# Side-chain replacements in a minibinder against a Flavobacteriales abasic site processing protein

The target was an abasic site processing protein from Flavobacteriales.

Target sequence: MCFHFQQQKGAVAFEKKGLSGTPIKNSFNGFSHPEASVITDALPNQLSRFQWGLIPSWSKDRSIQKYTLNAKLETLQEKPSFRKNKRCLVPTDGFFEWQWQDLMGKKKQKYKIVIGQEELFMFAGLWDTWLDVATGELVYTFAVVTTEAQGIMRQIHNTKLRMPLVLTNEQEQNWLLNKVVEPFSNFEAKPVE

Starting binder sequence: NNESPSERRARLEREVRALKRDMIEQVLDEVEYHGELRPENFEAVLEEIWSLVARDMPPELSAEFAAAVRAEAREELAVAMAERLAQ

In silico complex, binder last:
Amino acid sequence: MCFHFQQQKGAVAFEKKGLSGTPIKNSFNGFSHPEASVITDALPNQLSRFQWGLIPSWSKDRSIQKYTLNAKLETLQEKPSFRKNKRCLVPTDGFFEWQWQDLMGKKKQKYKIVIGQEELFMFAGLWDTWLDVATGELVYTFAVVTTEAQGIMRQIHNTKLRMPLVLTNEQEQNWLLNKVVEPFSNFEAKPVE
Amino acid sequence: NNESPSERRARLEREVRALKRDMIEQVLDEVEYHGELRPENFEAVLEEIWSLVARDMPPELSAEFAAAVRAEAREELAVAMAERLAQ
């Protein structure tokens, strides 16, 4: 499960990918439901600002948001929260995971997971719009799609064997166009304090 | 579209049960991540799951149906929680 990622690339890196707009540079902790930059299937050539923690359009309030940071690829169509299948990309230059060093999780090693020299890459995501009736505001939210761990991630996420669904190159457009995608799995992992 | 009242009720019931299963899994994932997956937390976890399901319960559905779904949630949570604790 992915709850913490970083994005520190500026507009030039996104312009090289044909994407316009001002990216948000931050370290994103999902439990605070921060706004991050995303690219939606509705606006595929520009950055939009969406809050992490998907609130389905049918929800009466925000309470479900605590539980919708991630969406499992294998069961999206079965889940009322995710089956609308509104797709986005979530840009990142690295994400963080904890490896359990003992069976009880009393000792854990944190890793930063990157591609190459901390290059820009994309999570697959889902999004929705929700009307906050208390304020009249439309709230735009997203979830990060996850998949079975592959490669080094099987060693790092050793409790539940999950990783974010990472997309590069043509797989980014395949996701937005609702096509079958091939996960990227050739990560590098760096221990962090 | 051309959905009869009984077909609509059946569809809404399936949707509520799908949400129940979804919330059991997602709430347990969150509880486990925070190190709070313990037998003594069972009732608190069930209450959280039920509050999420009940808030979005379609008003067409009976109180009898809602009670049945809550009973299902209790049984399914017990199995799912025990399976995770055994790992």
């Amino acid at each position: 499960m992915c709850f913490h990622f970083q994005q520190q690339k500026g507009a030039v890196a996104f312009e090289k990918k044909g994407l316009s707009g001002t990216p948000i540079k931050n370290s994103f902790n999902g439990f605070s439901h921060p706004e991050a930059s995303v690219i939606t299937d509705a606006l595929p050539n520009q950055l939009s600002r969406f809050q992490w923690g998907l609130i389905p359009s049918w929800s009466k309030d925000r309470s479900i948001q605590k539980y919708t940071l991630n969406a499992k690829l294998e069961t999206l169509q079965e889940k009322p929260s995710f089956r609308k299948n509104k797709r986005c990309l979530v840009p990142t230059d690295g994400f963080f995971e904890w490896q359990w060093q003992d069976l009880m999780g009393k000792k854990k090693q944190k890793y930063k997971i990157v591609i190459g020299q901390e290059e820009l890459f994309m999570f697959a995501g889902l999004w929705d719009t929700w009307l906050d009736v208390a304020t009249g505001e439309l709230v735009y939210t997203f979830a990060v799609v996850t998949t079975e761990a592959q490669g080094i991630m099987r060693q790092i996420h050793n409790t539940k064997l999950r990783m974010p669904l990472v997309l590069t190159n043509e797989q980014e457009q395949n996701w937005l166009l609702n096509k079958v995608v091939e996960p990227f799995s050739n990560f590098e992992a760096k221990p962090v304090e | 579209n051309n959905e009869s009242p009984s077909e609509r009720r059946a569809r809404l019931e399936r949707e509520v049960r799908a949400l129940k299963r979804d919330m059991i899994e997602q709430v347990l994932d969150e509880v486990e991540y925070h190190g709070e997956l313990r037998p003594e937390n069972f009732e608190a976890v069930l209450e959280e799951i039920w509050s999420l399901v009940a808030r979005d319960m379609p008003p067409e559905l009976s109180a009898e149906f809602a009670a049945a779904v809550r009973a299902e949630a209790r049984e399914e949570l017990a199995v799912a929680m025990a399976e995770r604790l055994a790992q």

All structures and effects described here were predicted by computation and judged at the binding interface, rather than measured.

## The surface around target Ile64 and Tyr67

The mutant p.Gln26Arg/p.Leu52Ile came out far behind the starting design in the prediction. Binder Gln26, in helix 1, and Leu52, in helix 2, had both rested against target Tyr67, with Leu52 also touching Ser63. The mutant could not be placed reliably on the target, and neither replacement could be blamed individually.

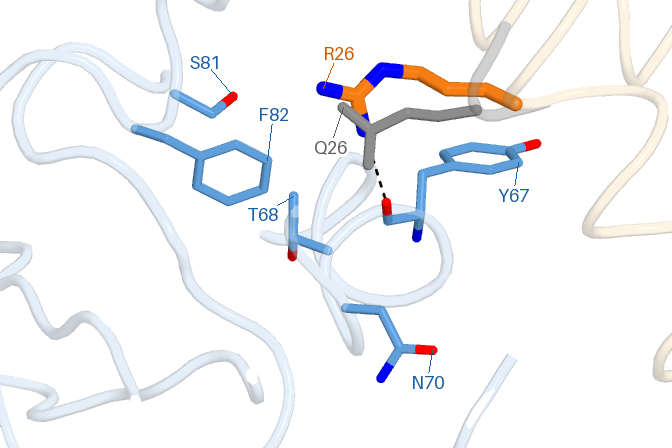
Binder p.Gln26Arg near target Tyr67, Asn70 and Phe82, with the old side chain gray, the new one orange and target residues blue. Throughout, dashed lines are the polar contacts of just the one model drawn; a bond that most other predictions lack is treated as absent in the text.

The pair p.Met23Thr/p.Glu48Lys was predicted to diminish binding severely. Binder Met23 had packed against target Ile64, while Glu48, in helix 2, had touched and hydrogen-bonded to target Tyr67. No dependable complex emerged. Either the shorter side chain at 23 or the reversed charge at 48 might have been responsible.

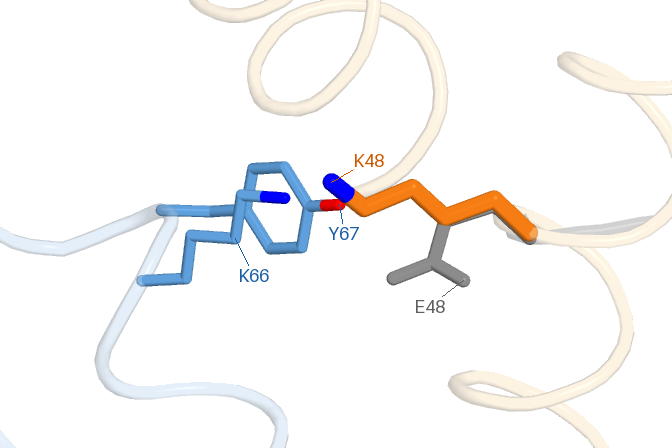
Binder p.Glu48Lys, laid onto the earlier design's pose, beside target Lys66 and Tyr67.

## Charged positions along helix 1

The replacement p.Glu25Asp was expected to help, and it became the running best. Binder Glu25 had formed salt bridges with target Lys72 and Lys79, and the shorter aspartate kept both. Packing against Lys72 disappeared, as did a hydrogen bond from binder Arg55 to the target Lys60 backbone. A compact carboxylate apparently sufficed between these lysines, although the contacts did not explain the gain.

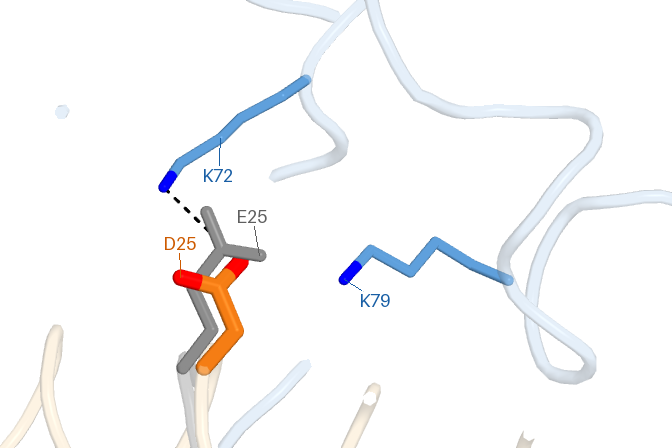
Binder p.Glu25Asp with target Lys72 and Lys79.

Added to that design, p.Glu13Lys came out ahead in the prediction and was carried forward. Neither side chain at binder position 13 contacted the target consistently, suggesting an indirect effect. Further along the helix, binder Asp22 lost its salt bridge with target Lys79 but gained a hydrogen bond to the Ser81 backbone, and binder Asp25 now packed against Lys79.

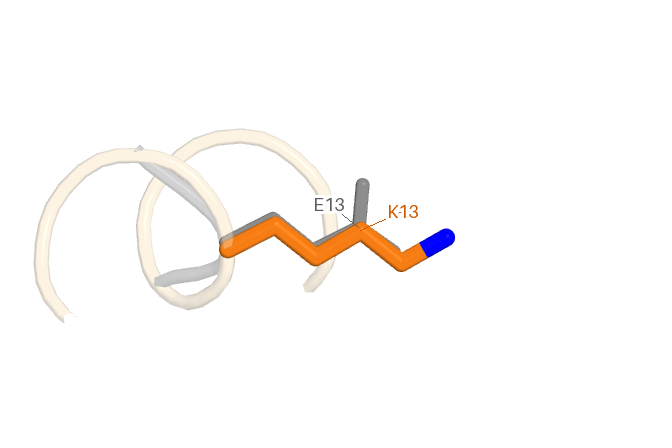
Binder p.Glu13Lys, with no target residue near enough to be drawn.

## Contacts with the target segment from Asp61 to Tyr67

The mutant p.Glu48Arg/p.Gln87Met was predicted to be very harmful. It removed the binder glutamate that hydrogen-bonded to target Tyr67, along with a terminal glutamine that only grazed target Lys160, and its binding position was uncertain. As in the earlier lysine mutant, a positive charge near target Lys66 was a plausible cause, but position 48 was never changed alone.

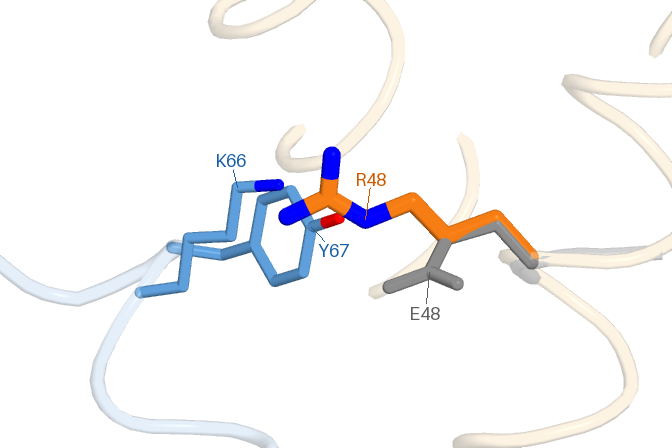
Binder p.Glu48Arg, superimposed on the earlier design's pose, near target Lys66 and Tyr67.

Predicted binding fell sharply with p.Arg55Lys. Binder Arg55, in helix 2, had lain against target Asp61, forming a salt bridge with it and a hydrogen bond with Ser63. With lysine, no convincing arrangement was found. Since the charge was preserved, arginine's reach and its broad guanidinium group, able to engage both partners, probably mattered.

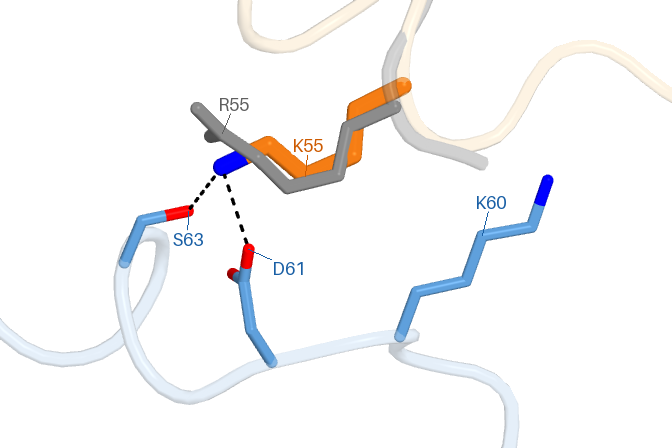
Binder p.Arg55Lys with target Lys60, Asp61 and Ser63.

The replacement p.Val27Asn was also expected to hurt greatly. Binder Val27, in helix 1, had packed against target Tyr67, whereas the mutant lacked a trustworthy bound structure. A polar amide may have been a poor substitute for valine's compact, branched surface beside the aromatic ring.

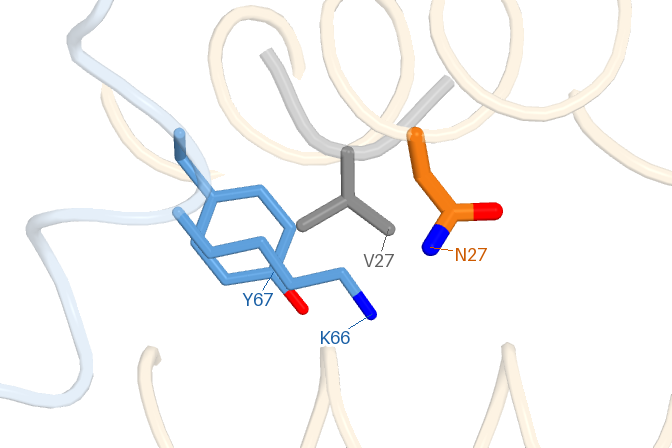
Binder p.Val27Asn beside target Lys66 and Tyr67.

## The target loops around Trp58 and Pro80

The mutant p.Glu15Arg finished far behind the running best in the prediction. Binder Glu15, in helix 1, had only brushed target Pro80 and Arg83, although it formed a salt bridge with Arg83 in the starting design. The new arginine placed a positive charge close to Arg83, making repulsion the likely explanation.

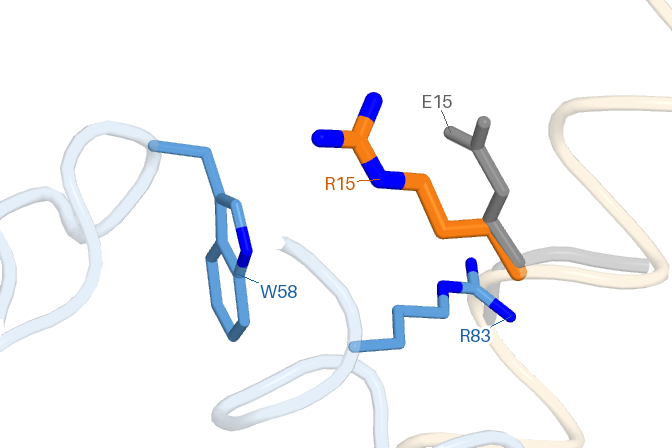
Binder p.Glu15Arg near target Trp58 and Arg83.

Together, p.Asp22Glu/p.Asp56Glu were predicted to boost binding greatly, and both entered the running best. Binder Glu22 kept the aspartate's packing against target Lys79 and Pro80 and its hydrogen bonds to the Ser81 side chain and backbone, while adding packing against Ser81. In helix 2, binder Glu56 retained contact with target Trp58 and a hydrogen bond to the Lys60 backbone, and newly packed against Ser59 and Lys60.

Binder Gln26 also gained hydrogen bonds to target Lys79 and the backbones of Tyr67 and Asn70, though binder Arg55 stopped packing against target Asp61. The longer acids may have seated the helices more snugly without altering charge, but their separate contributions were unknown.

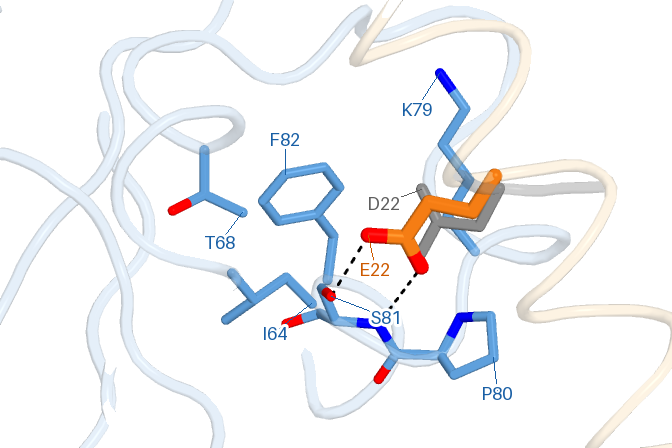
Binder p.Asp22Glu with target Lys79, Pro80, Ser81 and Phe82.

## The target's amino terminus and the aromatic residues Phe31 and Tyr67

The replacement p.Tyr33Glu was predicted to be harmless but offered no clear gain, so it was not retained. Binder Tyr33, in helix 1, had packed against target Phe3 and Phe31. Glutamate lost Phe31 but touched Met1 and Phe3 and hydrogen-bonded to the Met1 backbone, perhaps compensating for the missing ring.

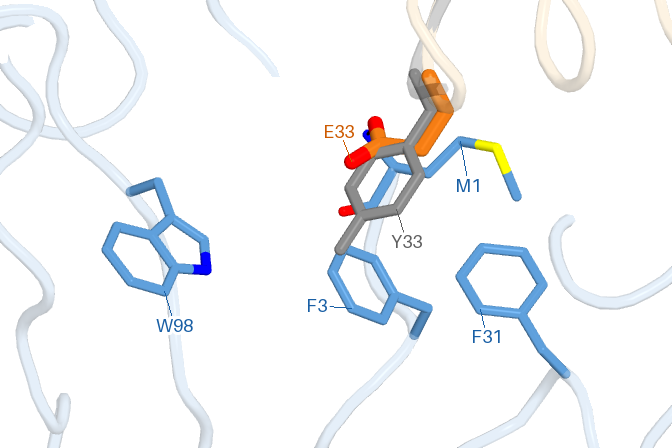
Binder p.Tyr33Glu among target Met1, Phe3, Phe31 and Trp98.

With p.Val27Thr, predicted binding was essentially unchanged, and valine stayed. Threonine preserved the packing against target Tyr67, while binder Arg84 no longer lay close to the like charge of target Lys160. Threonine is polar but shares valine's branched shape, so the contrast with asparagine suggested that shape mattered more here than strict hydrophobicity.

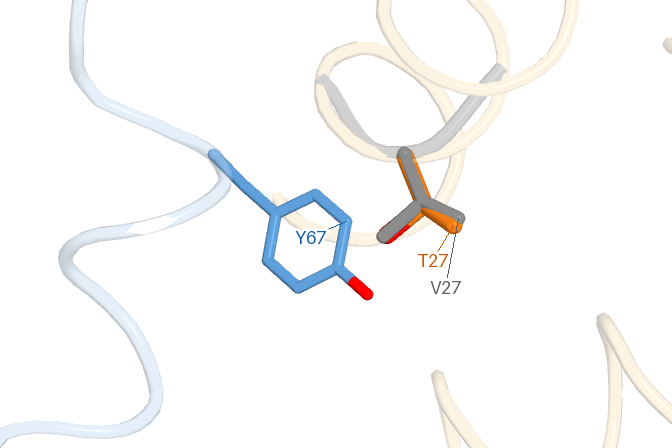
Binder p.Val27Thr against target Tyr67.

The mutant p.Gln26Tyr/p.Leu52Met was expected to hurt considerably. Binder Tyr26 packed against target Ile64, Tyr67, Thr68, Lys79 and Phe82 but made none of glutamine's hydrogen bonds. Binder Met52 kept target Ser63 and exchanged Tyr67 for Ile64. Elsewhere, binder Met23 reached Tyr67, while binder His34 and Arg55 lost packing against target Phe31 and Ser63, respectively. Broader packing may not have repaid the lost polar network, although the two replacements could not be separated.

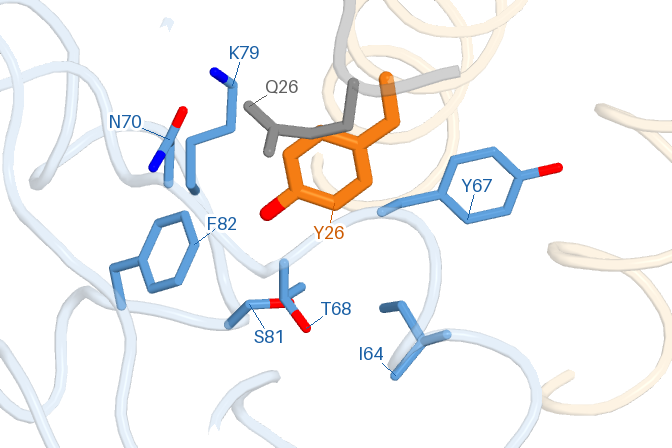
Binder p.Gln26Tyr surrounded by target Ile64, Tyr67, Thr68, Asn70, Lys79 and Phe82.

The charge reversal p.Glu30Lys came out level in the prediction and was not adopted. Like glutamate, lysine at this helix 1 position packed against target Tyr67, and it also reached Phe31. Binder Glu48 gained a salt bridge with target Lys66, while binder Gln26 lost contact with target Phe82. Position 30 seemed to contribute through its aliphatic stem more than its charge.

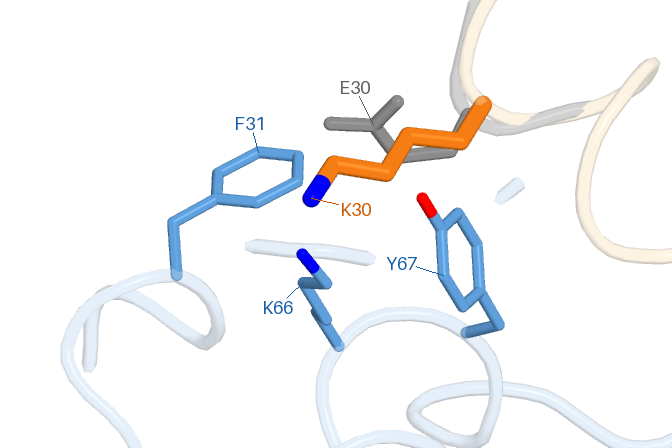
Binder p.Glu30Lys near target Phe31, Lys66 and Tyr67.

## Packing beside target Ser63 and Pro80

On its own, p.Leu52Arg was predicted to diminish binding drastically. Binder Leu52 had fitted against target Ser63 and Tyr67, and the mutant yielded no reliable placement. A long, charged side chain probably suited this packing site poorly, particularly with target Lys66 nearby.

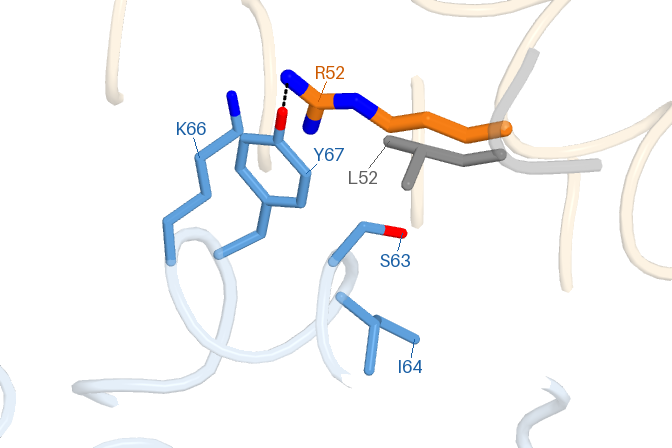
Binder p.Leu52Arg near target Ser63, Ile64, Lys66 and Tyr67.

The replacement p.Ala18Tyr was predicted to be strongly harmful. Both alanine and tyrosine at this helix 1 position packed against target Pro80, so the ring gained no new partner. Crowding was possible, but the contacts left the loss unexplained.

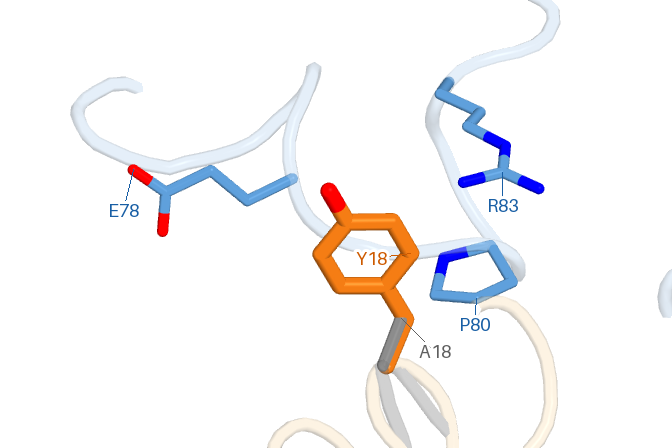
Binder p.Ala18Tyr beside target Glu78, Pro80 and Arg83.

## What the predictions favored

The best design carried p.Glu13Lys/p.Asp22Glu/p.Glu25Asp/p.Asp56Glu. It came out far ahead of the start in the prediction, with a confidently modelled interface.

Final binder sequence: NNESPSERRARLKREVRALKREMIDQVLDEVEYHGELRPENFEAVLEEIWSLVAREMPPELSAEFAAAVRAEAREELAVAMAERLAQ

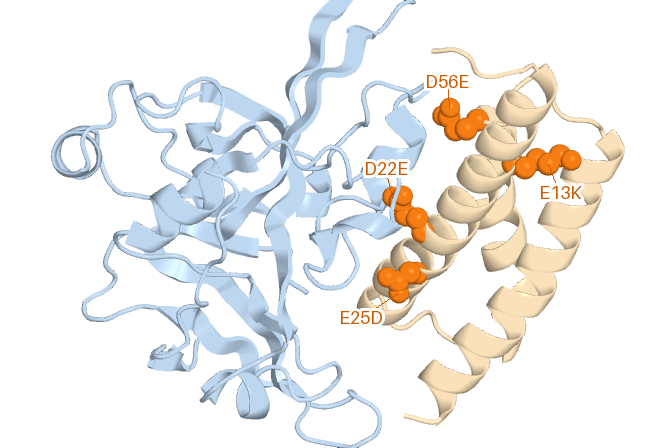
The whole final complex, with the target pale blue, the binder pale orange and side chains differing from the start as orange spheres.

The predictions favored binder acids facing the target's basic residues: Glu15 by Arg83, Asp25 between Lys72 and Lys79, and the unvaried Asp29 and Glu32 by Lys72 and Lys160. Glutamates at binder positions 22 and 56, tested only together, suited the target's Ser81 and Trp58 loops. Binder Arg55 was preferred opposite target Asp61 and Ser63, and Lys13 was favored away from the interface.

Around target Tyr67, the favored binder residues were a hydrogen-bonding Gln26, a small branched residue at 27, Glu48 and a hydrophobic Leu52, although the evidence for 26 and 48 came only from paired replacements. Binder Leu19 and Met23 supplied further packing against target Trp58 and Ile64, while positions 30 and 33 tolerated quite different chemistry. The predictions argued against arginine at 15 or 52, lysine at 55, asparagine at 27, a bulky ring at 18 and, less certainly, positive charge at 48.